# Side Chains at the Interface of a Minibinder and an Archaeal Protein

The target is an ATP-dependent zinc protease domain-containing protein from Methanomicrobiales. Its binding site spans helices, strands and the loops beside them, and the binder is a 66-residue miniprotein.

Target sequence: MDADDIREELVFAAQEAALADRFGIPPDALVPLLFSLRYGGDWSYAAEGLTAISAVKKTTVYDDERLIGYSLEETYLFVDPVLLHREGTVYRLEKCGSAPARLLVKRPYRLRLGARRIIRATVHPLERTIRAEDLGAAEMTFTGSTAYGIDHEMEHLAGREIRGEGLRTFRFG

Starting binder sequence: MELNIRLPEKAVRFFRLLSEDPENGVYRFEVEFVSGRKEVVEVRAKSSKEALRILGFIIYNFFDDR

Every effect described here rests on a model's score for a predicted interface, so structures and outcomes alike are computed, not measured. Each mutant is built on and compared with the parent sequence, the best design up to that point.

## The N-terminal loop and first strand

What happens with arginine in place of Met1, at the tip of the binder's N-terminal loop? The mutant ranks worse. Both residues make a backbone hydrogen bond with target Ala132, but only methionine rests against target Leu19, Arg22 and Phe23. A positive side chain probably fits poorly beside two hydrophobic residues and another arginine.

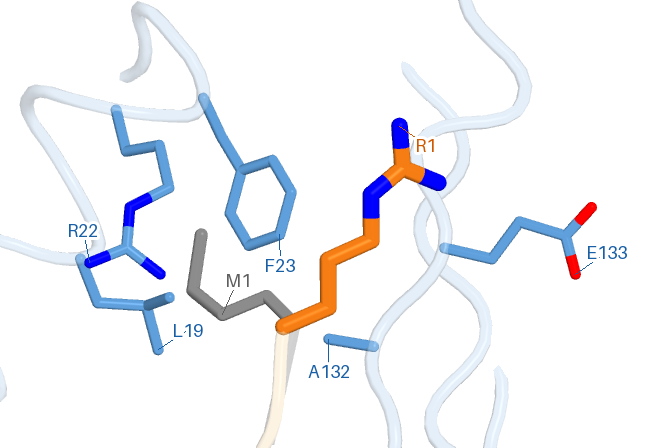
Arginine (new, orange) in place of Met1 (old, gray), with target Leu19, Arg22, Phe23 and Ala132 in blue. Here and below, any dashes link polar atoms that lie close in one sampled model; only those that persist from model to model count as bonds in the text.

How about glutamate in place of Arg13 in the first strand, with leucine in place of Tyr60 in the helix? Predicted binding is greatly reduced. In the parent, Arg13 meets target Pro125, Leu126 and Arg128, and Tyr60 meets target Lys58. The mutant cannot be placed reliably, so contacts cannot tell us which replacement is responsible.

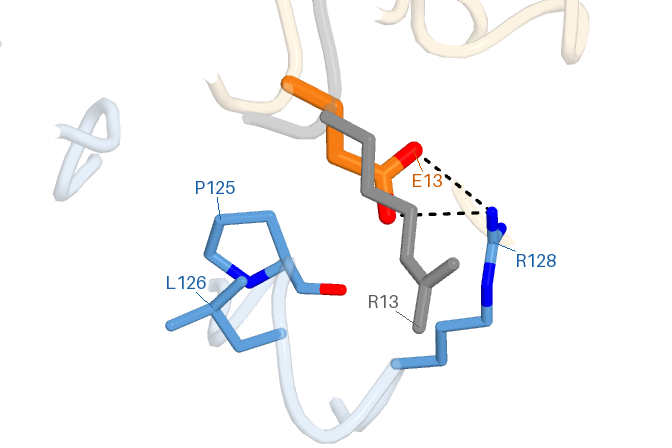
Glutamate in place of Arg13, with target Pro125, Leu126 and Arg128.

What do we expect from phenylalanine in place of the strand's Arg16 and arginine in place of the helix's Lys49? The pair is inferior by the score. The original residues touch target Ile68 and Asp64, respectively, but the new pose is too uncertain to show what becomes of those contacts.

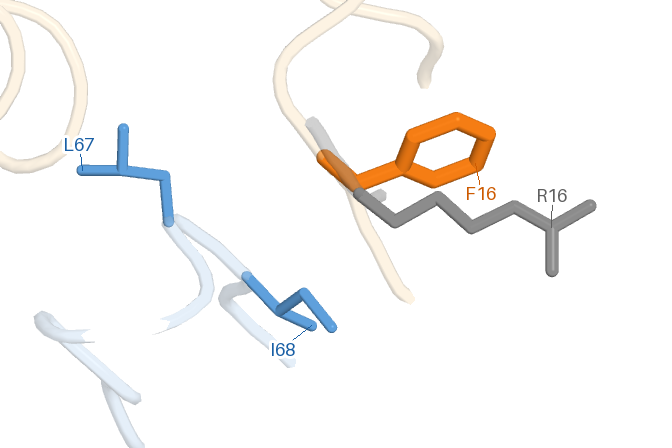
Phenylalanine in place of Arg16, with target Leu67 and Ile68.

And leucine in place of Arg13, on its own? This ranks better and becomes the parent sequence. Arginine hydrogen bonds to the backbone of target Pro125 and Leu126, but brings its positive charge close to target Arg128. Leucine gives up those bonds and keeps the proline contact, while binder Pro8 and Phe14 gain contacts with target Tyr39 and Tyr70. Relief from repulsion may outweigh the lost bonds.

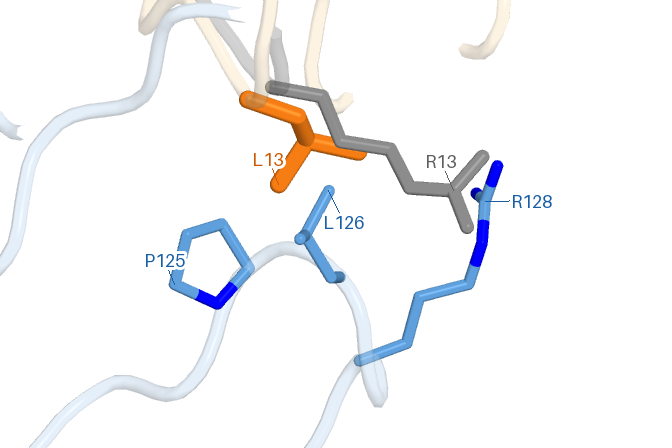
Leucine in place of Arg13, with target Pro125, Leu126 and Arg128.

What follows from aspartate in place of Glu2 and tryptophan in place of Leu13? Predicted affinity is higher, and both are carried forward. Asp2 exchanges contact with target Thr129 for a salt bridge to target Arg131. Trp13 lies against target Pro125 and Arg128, both plausible partners for a broad aromatic ring. Either replacement could account for the gain.

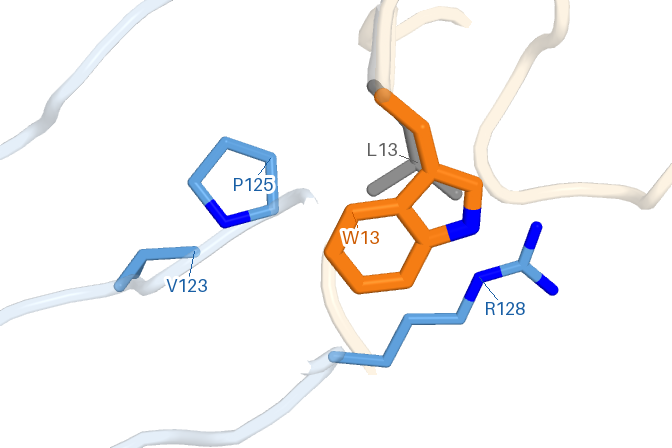
Tryptophan in place of Leu13, with target Val123, Pro125 and Arg128.

## The helix and both ends of the chain

How does the helix respond to serine in place of Lys49, lysine in place of Arg53 and glutamine in place of Tyr60? The mutant ranks far worse. Ser49 loses touch with target Asp64, and Lys53, though still against target Tyr62, no longer forms the salt bridge to that aspartate. Gln60 only grazes target Lys58 and Thr60. Releasing the aspartate may be costly, but the three effects cannot be separated.

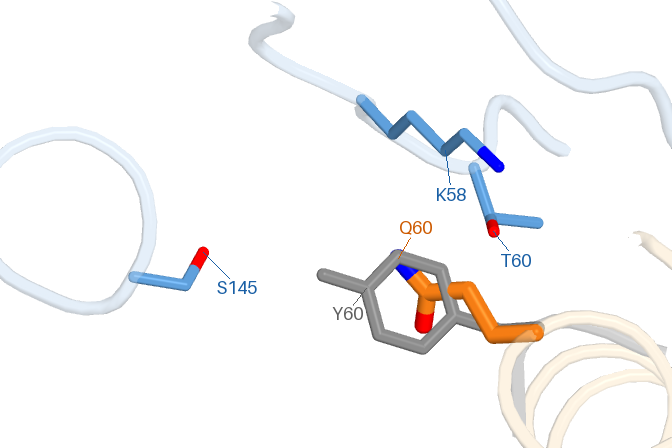
Glutamine in place of Tyr60, with target Lys58, Thr60 and Ser145.

What does an isomer do, leucine in place of Ile5 in the N-terminal loop? Predicted binding is reduced. Both residues contact target Gln15, but leucine trades target Leu37 and Arg38 for target Leu34. With size unchanged, the position of the side chain's branch seems to matter.

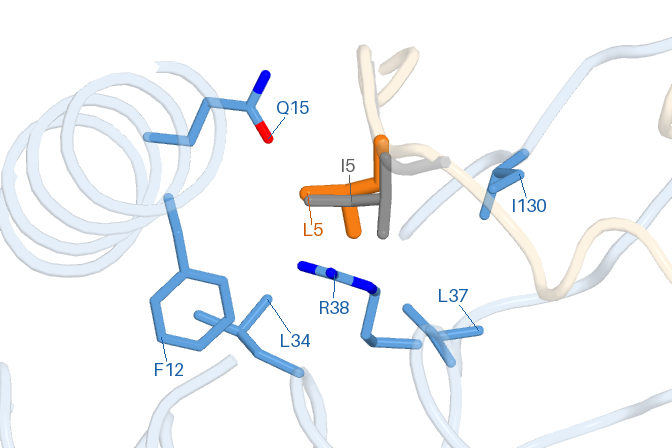
Leucine in place of Ile5, with target Gln15, Leu34, Leu37 and Arg38.

What about glutamate in place of Asp2, leucine in place of Phe63 and glutamine in place of the terminal Arg66? This mutant is superior by the score and takes over as the parent sequence. Glu2 returns to target Thr129, giving up the salt bridge with target Arg131. Gln66 loses a salt bridge with target Glu153 and merely brushes target Arg102. Helix position 63 has no lasting target contact before or after. These contacts do not explain the improvement.

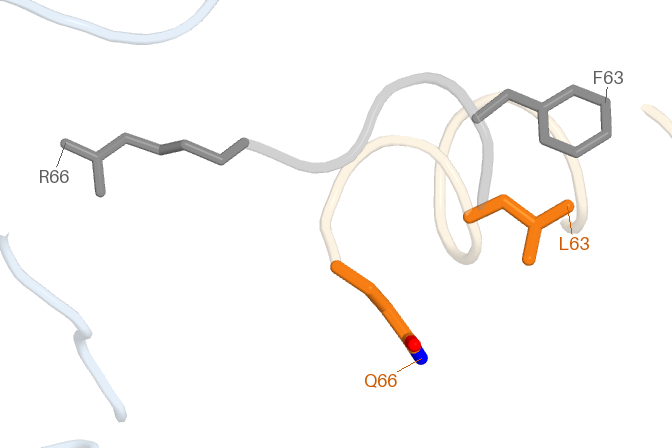
Glutamine in place of Arg66 and leucine in place of Phe63, with the old binder overlaid on the new pose and no target residue near enough to draw.

## The loop and strands near the target's Ile130 and Arg128

Where would you rank phenylalanine in place of Ile5, joined in the second strand by leucine in place of Phe29 and tryptophan in place of Glu32? Predicted affinity is much lower. Phe5 keeps the parent's contacts with target Leu34 and Leu37 and adds target Ile130, but the pose shifts and binder Leu3 loses its packing against that isoleucine. Trp32 forfeits a salt bridge to target Arg128, and Leu29 loses a faint contact with target Leu67. Crowding in the loop and the missing charge pair are both plausible causes.

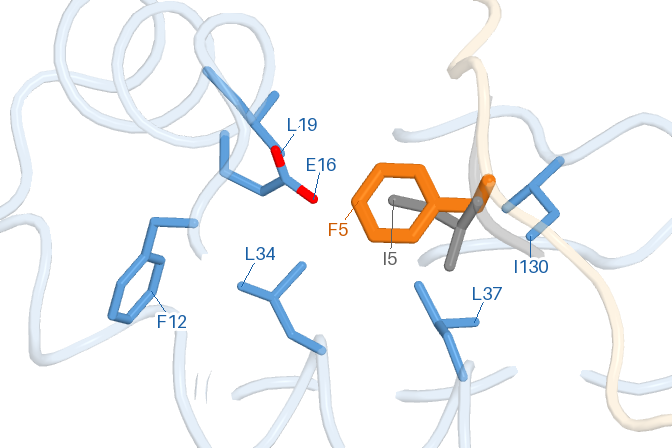
Phenylalanine in place of Ile5, with target Leu34, Leu37 and Ile130.

What comes of leucine in place of Glu2, phenylalanine in place of Leu7 and leucine in place of Arg53? The result is far inferior by the score. In the parent, Leu7 nestles among target Leu37, Val123 and Ile130, and Arg53 pairs with target Asp64. Leucine cannot form that salt bridge, but the model finds no dependable pose, so any explanation is tentative.

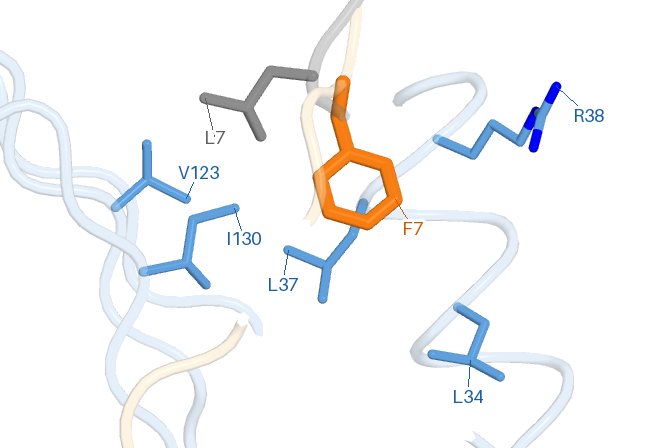
Phenylalanine in place of Leu7, with target Leu37, Val123 and Ile130.

How does arginine in place of Trp13 compare? It ranks far worse. The hydrogen bonds to the backbone of target Pro125 and Leu126 return, along with the like charge beside target Arg128. Binder Leu7 and Pro8 also let go of target Leu37 and Tyr39. This single replacement shows a strong predicted preference for tryptophan over arginine, probably in part because it packs here without repulsion.

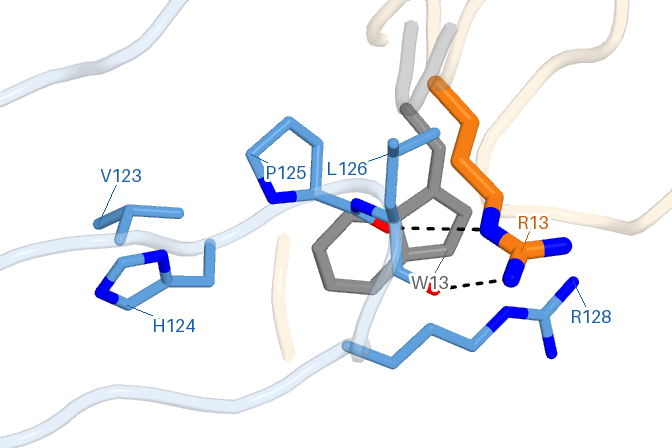
Arginine in place of Trp13, with target Pro125, Leu126 and Arg128.

## The N-terminus and the helix face near the target's Tyr62

What if we put glutamine in place of both Met1 and Lys49, and lysine in place of Leu52? Predicted binding is sharply reduced. Gln1 preserves methionine's contacts and adds a hydrogen bond to target Arg22. However, Gln49 leaves target Asp64, and Lys52 keeps target Tyr62 while losing target Leu67 and Ile68. Binder Leu17 and Ser48 also part from target Leu67. A charge at this hydrophobic patch is a likely culprit, though it is not tested alone.

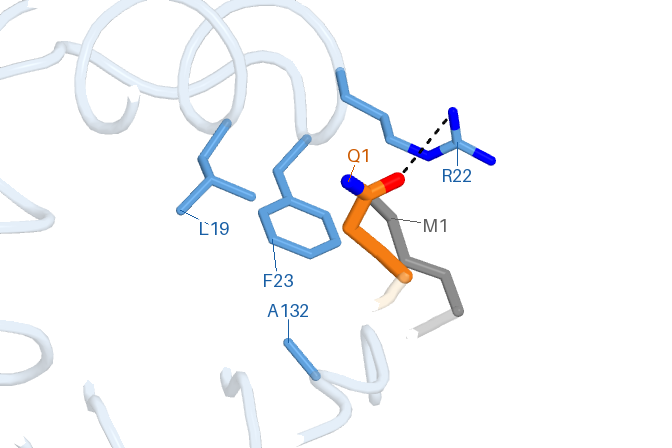
Glutamine in place of Met1, with target Leu19, Arg22, Phe23 and Ala132.

One helical turn along, what is the effect of leucine in place of Gly56? Predicted affinity is far lower. Glycine sits just within reach of target Tyr62, whereas leucine presses on target Thr60. Binder Ser48 and Leu52 lose target Leu67, and binder Lys49 loses target Asp64. The added bulk appears to prop the helix away from its partners.

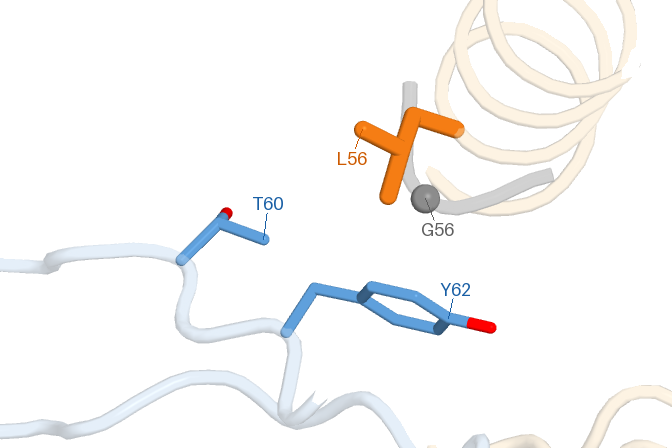
Leucine in place of Gly56, with target Thr60 and Tyr62.

## Around the binder's Leu7

How does valine in place of Leu7 fare alongside arginine in place of Trp13? The mutant ranks far worse. Val7 leaves target Leu37 for the stretch from target Val123 to Ile130, and binder Ile5 loses target Leu34 and Leu37. Arg13 again sits near target Arg128. Since that replacement is very costly alone, valine's share is unclear from this pair.

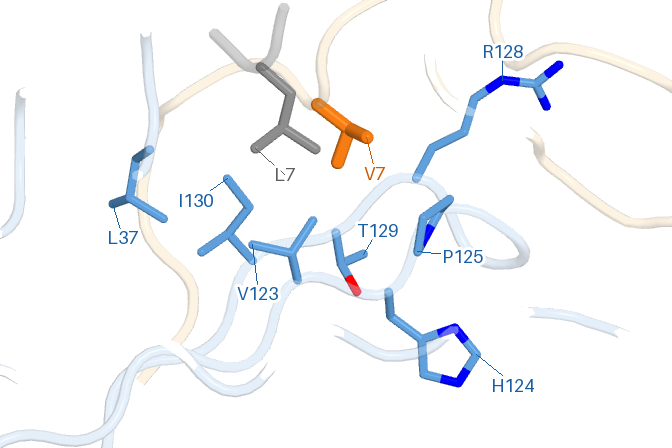
Valine in place of Leu7, with target Leu37, Val123, Pro125, Arg128 and Ile130.

What, then, of valine in place of Leu7 by itself? It is inferior by the score. Leucine spans target Leu37, Val123 and Ile130, while valine only skims the first and last, and binder Pro8 loses target Tyr39. Valine is probably too short to fill the space.

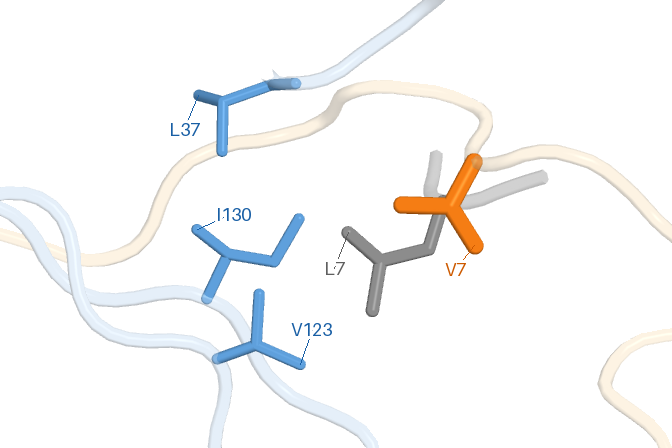
Valine in place of Leu7, with target Leu37, Val123 and Ile130.

And larger side chains, with tryptophan in place of both Leu3 and Leu7? Predicted binding is greatly reduced. Trp3 keeps target Leu19 and the backbone hydrogen bond with target Ile130, but its packing moves from target Ile130 and Ala132 to target Gln15, Leu34 and Leu37. Trp7 touches target Glu73 and Val123, abandoning target Leu37 and Ile130. Binder Ile5 and Pro8 lose contacts too, suggesting that the two rings together overfill the site.

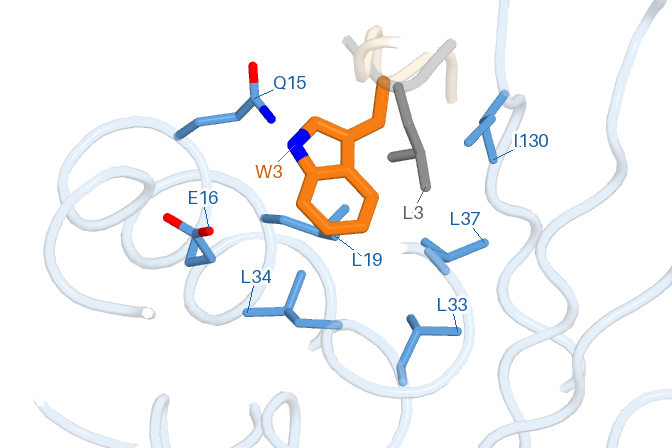
Tryptophan in place of Leu3, with target Gln15, Leu19, Leu34, Leu37 and Ile130.

What results from tyrosine in place of Leu7, glutamate in place of Arg16 and aspartate in place of Tyr60? The mutant ranks worse. Tyr7 gains a hydrogen bond to target Glu73 but loses target Leu37, and Glu16 stays against target Ile68. Asp60 hydrogen bonds to target Thr60, where the parent's tyrosine lies on target Tyr70 and Ser71. The new polar bonds may not repay the lost packing.

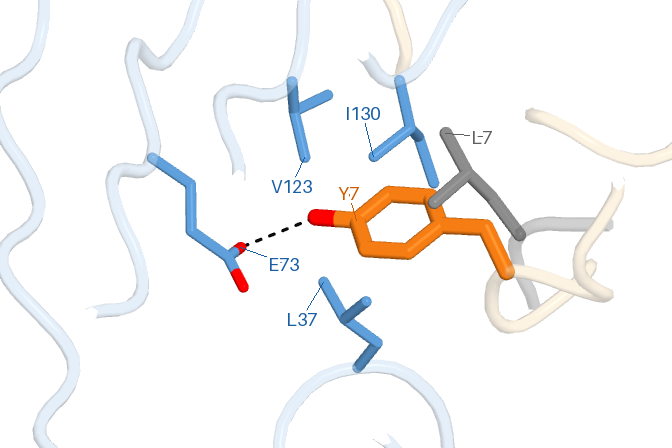
Tyrosine in place of Leu7, with target Leu37, Glu73, Val123 and Ile130.

## The whole interface

The best design of the series carries tryptophan in place of Arg13, leucine in place of Phe63 and glutamine in place of Arg66. It ranks far better than the start, and its interface is predicted with confidence.

Final binder sequence: MELNIRLPEKAVWFFRLLSEDPENGVYRFEVEFVSGRKEVVEVRAKSSKEALRILGFIIYNFLDDQ

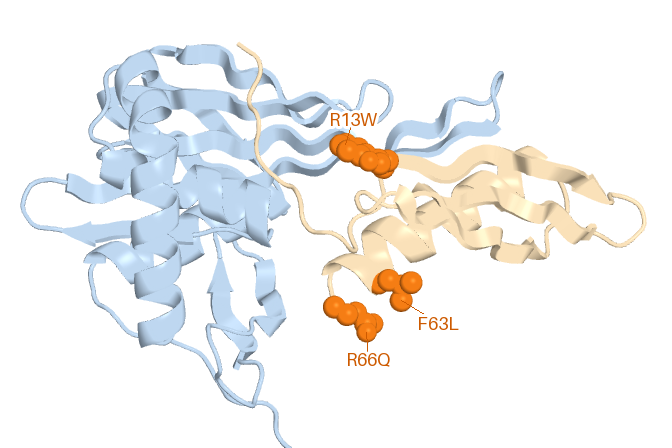
The final complex, with the target in pale blue, the binder in pale orange and the side chains that differ from the start as orange spheres.

So what does this target want? In the binder's N-terminal loop, the predictions favor medium-sized hydrophobic side chains. Met1 and Leu3 cover target Leu19 and make backbone bonds with target Ala132 and Ile130, while Ile5 and Leu7 gather around target Leu37. Arginine at position 1, leucine at 5 and valine at 7 each rank worse. Aromatic rings in this loop also fare poorly, although they appear only alongside other replacements.

In the first strand, the predictions favor an uncharged, hydrophobic residue at position 13, such as tryptophan, against target Pro125 and Arg128, and they disfavor arginine there. Binder Phe15 and Leu17 pair through their backbones with target Gly69 and Leu67, and Glu32 in the second strand offers target Arg128 an opposite charge.

In the helix, the predictions favor keeping glycine at position 56 and avoiding bulk there. On the weaker evidence of combined replacements, they also favor hydrophobic Leu52 against target Tyr62, Leu67 and Ile68, positive Lys49 and Arg53 beside target Asp64, and aromatic Tyr60. Across the site, they tend to favor well-fitted packing over an extra hydrogen bond gained at its expense.